# Mutating a nanobody against a YbjN domain-containing protein

The target is a YbjN domain-containing protein from Catalimonadaceae: MDLLQFLQNLAEELEGSFSEYDEHTSVIVVPMKDGRFQSVQGKIHSLDDQDTKMITFTSKVCPYYHQMDLVDFMTENKKMIFSKFTVDNTFIKTEASVFLEFVSDHNKNFLKDMIHEVAEMADKWEHKLTGLDVF

The starting nanobody, numbered sequentially along its chain: QVQLQESGGGLVQAGGSLRLSCAASGSIKNIILMGWYRQAPGKLRELVAAIFRDGKTYYADSVKGRFTISRDNAKNTVYLQMNSLKAEDTAVYYCNALAFVDGGNENYWGQGTQVTVSS

Modelled complex:
């Protein structure tokens, strides 16, 4: 099965949508609570040692700033199953990585749960931190 | 970076129809979803309909079969055709765009357009 077609099918099973954003980046949009949607980036990269390839799924939570207390995020990491909060320069993200060869029908349910957690935890904490219910 | 302009709201009799439009401008290449939300006085904002970049659509149960969302890619404009309007559809309708920028979500909102359904 073609990788892009597999990711598109997986997005449909998450009741979301799939877009190829650029040559190395795909985006899955997942429905969340209260009519919100959260995007998950899937980015392919190679390990230095061989032609071994990985895909990393990320979703942005919020900007990181110097005085931010990260203990709540680290505490939540203990409860998360497939993914973790990470800090990437100027942003807090949720993140999970797998070898690209793991992306197959055999592991489909695991991948669905992983991508859902990446989206759900980013959405939950982004909403919690912004507090916006009104336009 | 994304600006949204709604139009098409107004006063209409119950059972009537309206068509809302939302034109997107600015950094539109990153938009992955556009949709409509509505908020009646004293109530929480709720999703009405959304259309994804790949053409998939979503509808709230309360509007299924009566409302249709569509998109004109050449004009970067999303439409909400509202048929068989009811008094409970009275609300301010907001256009929303979800953009994928620098690895994450950015939401953009229009100013809103009033829809009033009279009995």

Every structure and outcome here is a computed prediction, untested by experiment.

Round 1. Is binding better after D54Q, F100Y and G104A, or not? Result: Not; it is predicted to be far worse. In the starting design, our first incumbent, D54 in CDR2 rests on target S17. In CDR3, F100 lies against target Y21, T25, V27 and Q41, and G104 grazes target S39 and K60. The variant has no reliable pose, so we cannot single out a cause.

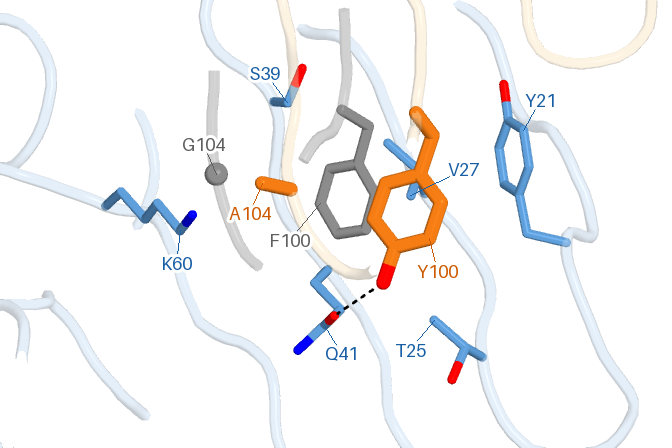
F100Y and G104A near target Y21, V27, Q41 and K60, with old side chains gray, new ones orange and target residues blue. These views use one predicted model apiece and draw its polar contacts as dashes; a bond that most other predictions lack is treated as absent in the text.

Round 2. How would you rate K29G in CDR1: helps, hurts or neutral? Result: Neutral, by prediction. Neither lysine nor glycine keeps steady contact with the target, which probably explains the indifference. The incumbent keeps K29.

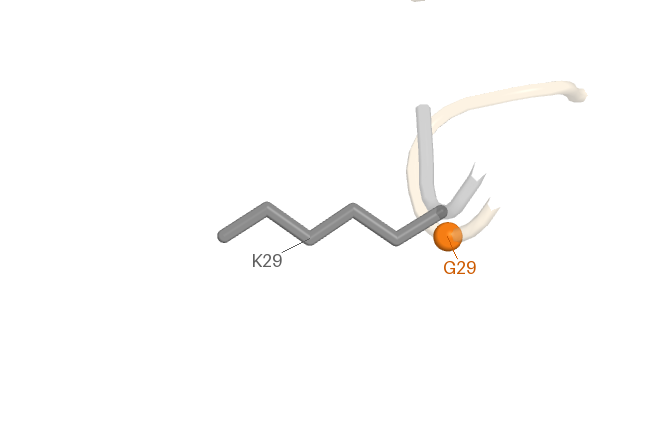
K29G, with no target residue close enough to draw.

Round 3. Do L33W and Y58G undermine what the incumbent does well? Result: Yes, modelled binding is worse. L33 in CDR1 sits on target F37, and Y58 in CDR2 on target P31. The variant's placement is uncertain; tryptophan may crowd the first contact, or glycine may leave the second empty.

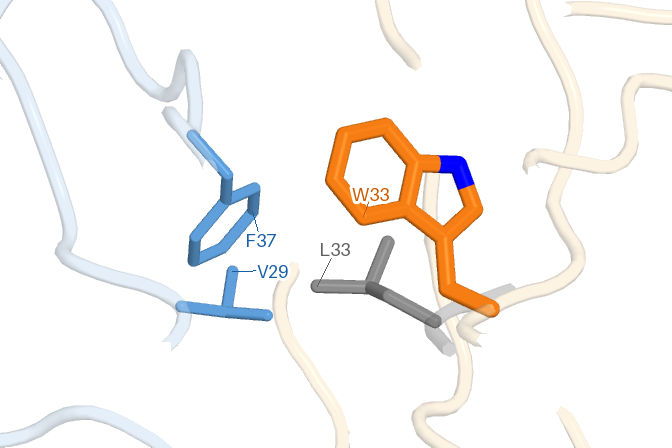
L33W beside target V29 and F37.

Round 4. Could F100D and G104D cost the binder some grip? Result: Yes, the predicted grip loosens. No dependable pose emerges. A short, charged aspartate seems a poor substitute for a ring lying on target Y21 and V27, though the two mutations cannot be separated here.

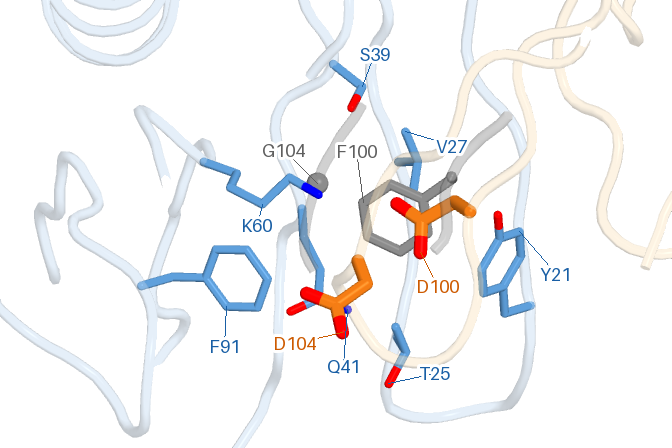
F100D and G104D near target Y21, V27 and K60.

Round 5. Do F100N and G104R strengthen or weaken the complex? Result: They weaken the computed complex greatly, leaving its geometry unsettled. Asparagine gives up the nonpolar surface of F100, and arginine brings positive charge near target K60. Either could contribute.

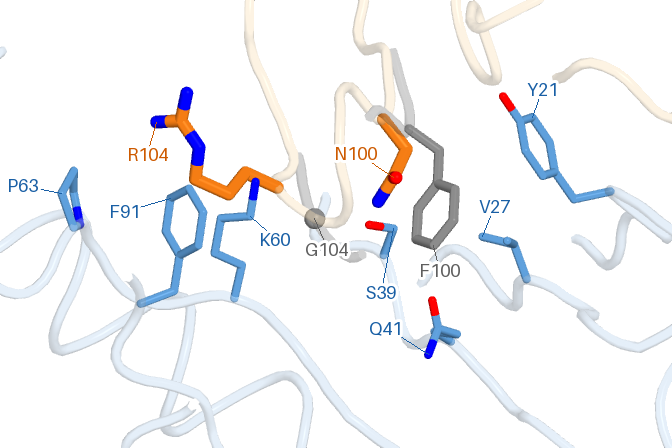
F100N and G104R laid onto the earlier pose, near target Y21, V27 and K60.

Round 6. Is the combination K56R, F100L and D102Q an upgrade? Result: No, it is a large predicted downgrade. The incumbent's K56 hydrogen-bonds to the backbone of target G16, while its D102 has no steady partner. Leucine keeps position 100 hydrophobic but lacks a flat ring. Without a trustworthy pose, the blame stays unassigned.

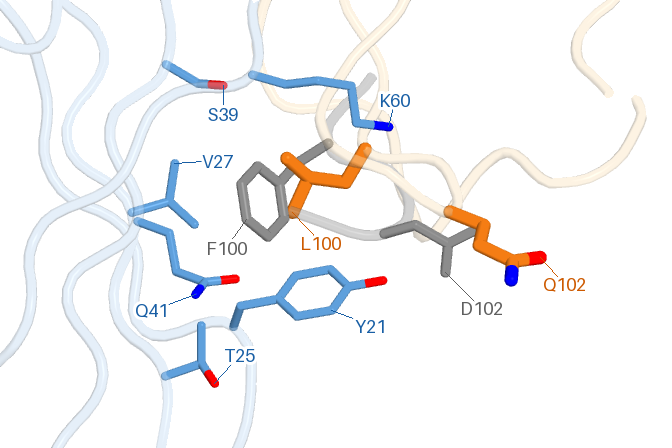
F100L and D102Q laid onto the earlier pose, near target Y21, V27 and Q41.

Round 7. Is binding better after Y58W, L98D and D102L? Result: No, it is expected to be much worse, and the binder cannot be placed with confidence. Tryptophan adds bulk where Y58 meets target P31. L98 in CDR3 only brushes target V29 and F37, but a charge beside those nonpolar residues could be costly.

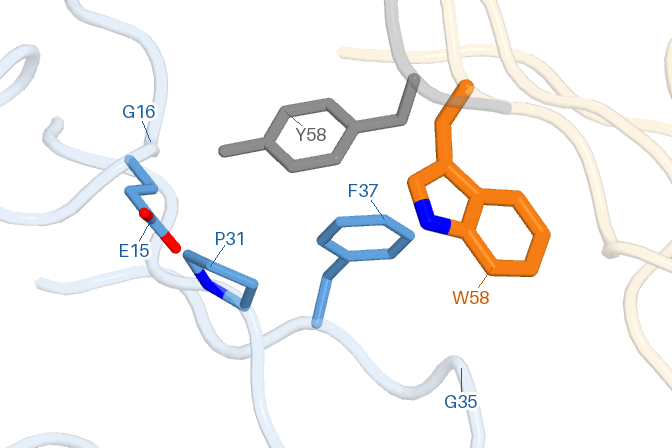
Y58W near target P31, G35 and F37.

Round 8. Do F100H and G104A help, hurt or make no difference? Result: They hurt predicted binding, and the pose is doubtful. Histidine offers target Y21 and V27 a smaller, more polar ring, while alanine restricts a loop position that glycine left flexible. Either may matter, and the starting design remains the incumbent.

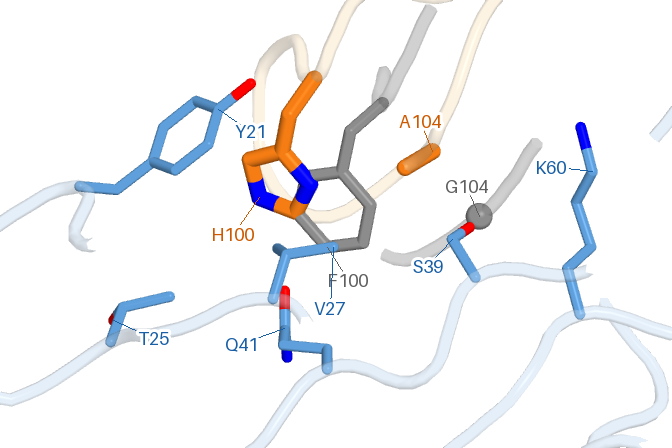
F100H and G104A near target Y21, V27, S39 and Q41.

Round 9. Does D54E undermine the incumbent? Result: No, it keeps pace in the prediction. Aspartate rests against target S17, and the longer glutamate hydrogen-bonds to it. An exposed hydrogen bond competes with water, which may be why it adds so little. D54 stays.

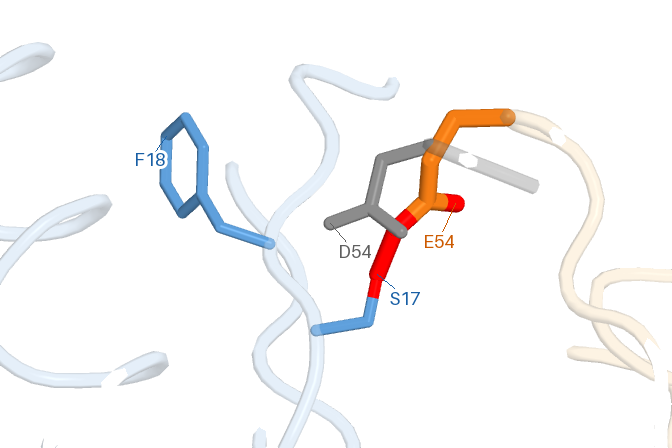
D54E beside target S17 and F18.

Round 10. Could I32L in CDR1 cost some grip? Result: No, the modelled grip tightens greatly. Isoleucine contacts target V29, whereas leucine reaches both V27 and V29. Branching one carbon farther from the backbone apparently suits this nonpolar strand surface. Binder K56 also gains a salt bridge with target E12. This variant becomes the incumbent.

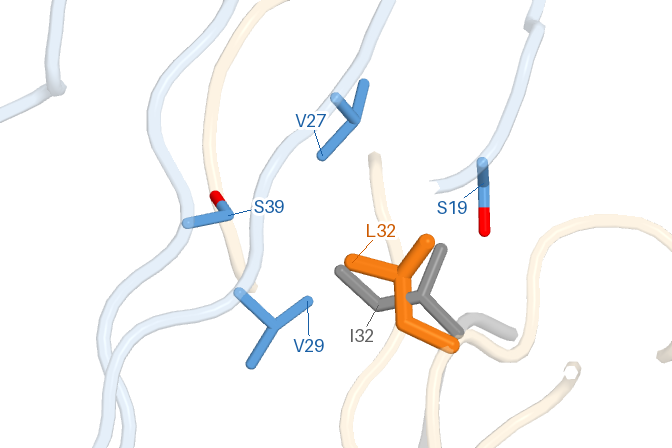
I32L beside target V27 and V29.

Round 11. Does F52Y in CDR2 strengthen or weaken the complex? Result: It strengthens the predicted complex. Tyrosine keeps phenylalanine's contacts with target G16, S17 and F37, adds V29, and hydrogen-bonds to the backbone of target E15. The hydroxyl seems to find a partner without sacrificing the ring's fit. Binder D54 gains a hydrogen bond to target S17, although K56 loses its salt bridge. Y52 is carried forward.

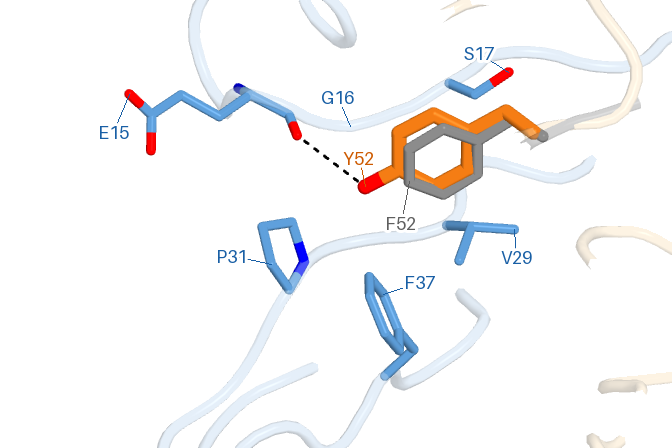
F52Y among target E15, G16, S17, V29 and F37.

Round 12. Is the pair F100Y and G104D an upgrade? Result: No, it is a steep computed downgrade. Locally things look fine: Y100 keeps the ring's contacts with target Y21, V27 and Q41 and adds a hydrogen bond to Q41, while D104 settles against target K60. Elsewhere, binder R45 loses target F135, and binder N105 loses target Q38. Those losses may contribute, but the contacts do not fully explain so large a drop.

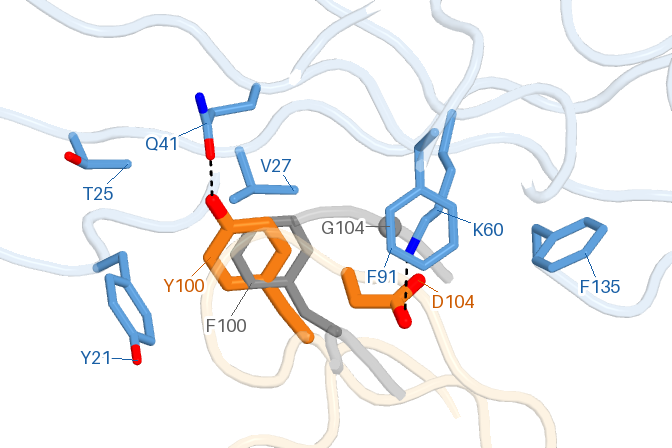
F100Y and G104D near target Y21, Q41, K60 and F135.

Round 13. Is binding better after Y58I and N105S, or not? Result: Better, by prediction. Position 58 trades target P31 for F37, a natural partner for hydrophobic isoleucine. In CDR3, N105 packs against and hydrogen-bonds to target Q38 and S39; serine keeps only a hydrogen bond to S39. A sparser set of contacts can evidently accompany a gain, though we cannot credit either mutation alone. Both join the incumbent.

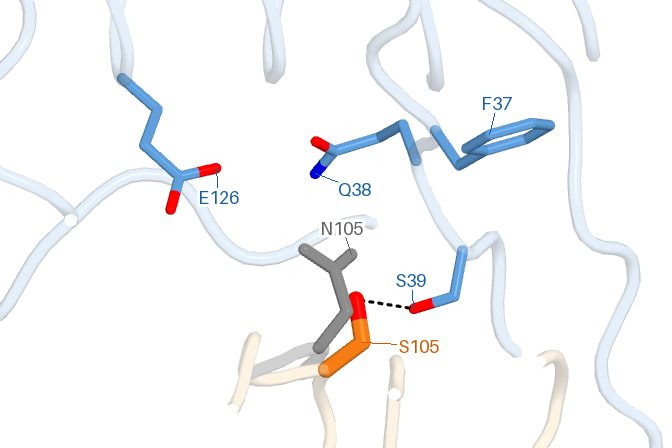
N105S near target F37, Q38 and S39.

Round 14. How would you rate R53Q with S105W? Result: The pair hurts modelled binding badly, and no credible pose remains. R53 in CDR2 only skims target S19, whereas S105 hydrogen-bonds to target S39. Putting a large ring in that small polar site is the likelier problem, though it is not tested alone.

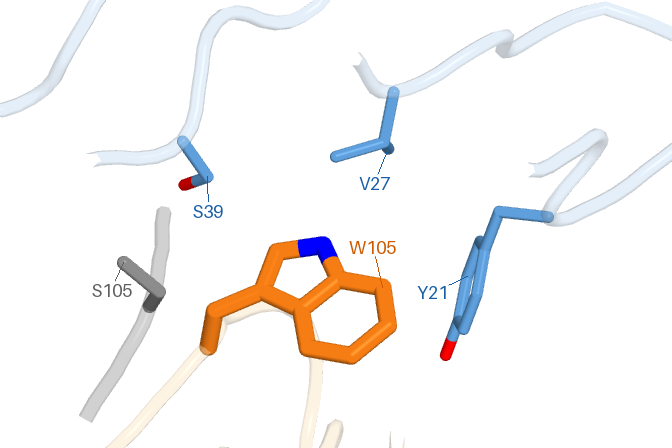
S105W laid onto the earlier pose, near target Y21, V27 and S39.

Round 15. Do L33W, A50M and Y52H undermine the incumbent? Result: Yes, severely, according to the prediction. All three original side chains touch target F37, and the variant has no secure placement. Enlarging two may overfill that space, while histidine probably cannot match tyrosine's reach to the backbone of target E15.

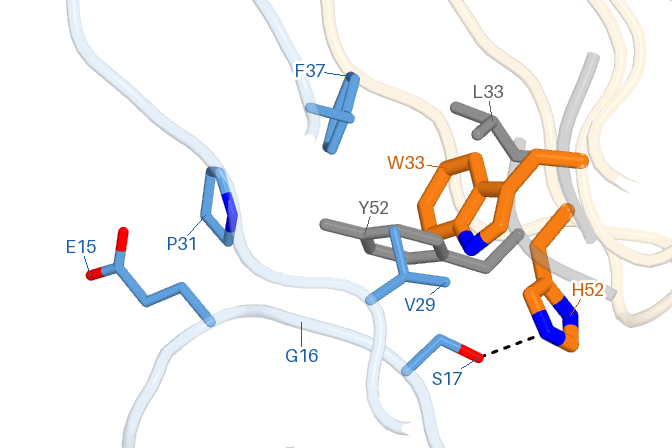
Y52H and L33W near target E15, V29 and F37.

Round 16. Could L33V and R53K cost some grip? Result: No, the expected grip stays about as before. Valine keeps leucine's contact with target F37 and adds V29; lysine, like arginine, hardly meets target S19. Both preserve their chemical character, plausibly why little changes. Neither is kept.

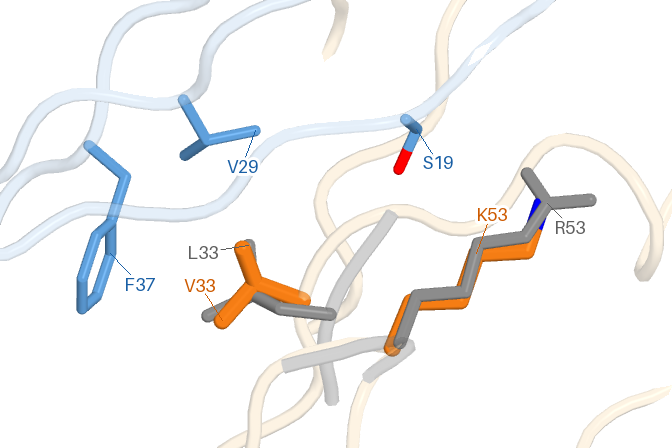
L33V and R53K near target S19, V29 and F37.

Round 17. Do V101I, G103Y and G104D in CDR3 strengthen or weaken the complex? Result: They strengthen the computed complex. Position 101 stays marginal, shifting from target K60 to Y21. G103 merely grazes target Q41, but Y103 lies against target Y21, D22 and T25, hydrogen-bonds to D22, and bonds through its backbone to Q41. D104 turns glycine's faint contact with target K60 into a salt bridge. Binder L98 also settles on target V29, and binder D102 and S105 gain backbone hydrogen bonds with target Y21 and K60, respectively. G104D accompanied losses in rounds 4 and 12, where F100 also changed, so its effect may depend on its neighbours. All three mutations are kept, with the credit shared.

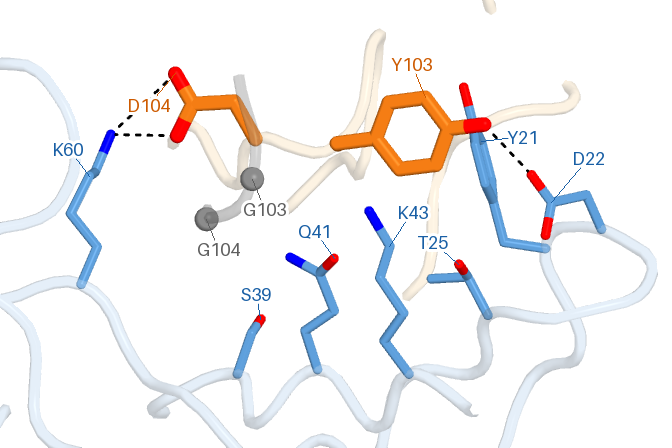
G103Y and G104D near target Y21, D22, T25, Q41 and K60.

The best design overall carries I32L, F52Y, Y58I, V101I, G103Y, G104D and N105S, and its confidently modelled interface is predicted to bind far better than the start: QVQLQESGGGLVQAGGSLRLSCAASGSIKNILLMGWYRQAPGKLRELVAAIYRDGKTIYADSVKGRFTISRDNAKNTVYLQMNSLKAEDTAVYYCNALAFIDYDSENYWGQGTQVTVSS

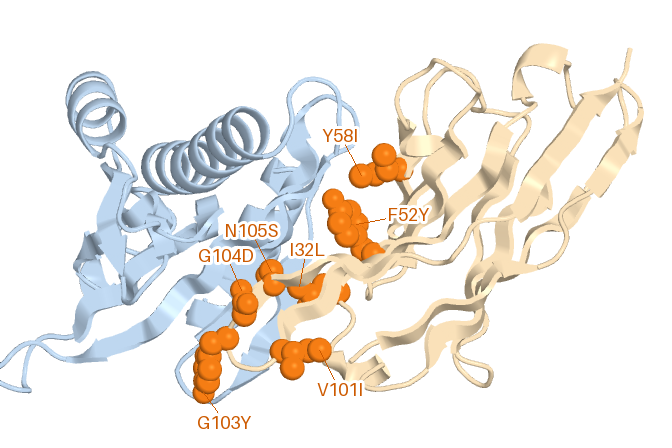
The whole final complex, target pale blue and binder pale orange, with side chains that differ from the start as orange spheres.

What, then, does this target want? The predictions favor nonpolar cover for its V27, V29 and F37. Leucine at binder position 32 and tyrosine at 52 have the clearest support, since each helps on its own. Around them sit binder L33, framework L47, a small A50, I58 and L98, while binder Y37 and K56 hydrogen-bond to the target backbone at G35 and G16.

In CDR3, the predictions favor phenylalanine at 100 against target Y21 and V27. Alongside it, as parts of successful combinations, come tyrosine at 103 reaching target D22, aspartate at 104 facing target K60, and a small polar serine at 105 for target S39.

The predictions discourage replacing binder F100, placing tryptophan at 33, 58 or 105, and putting a charge at 98, though each warning comes from mutations made together. The changes tried at binder positions 29 and 54, and the conservative pair at 33 and 53, make little predicted difference.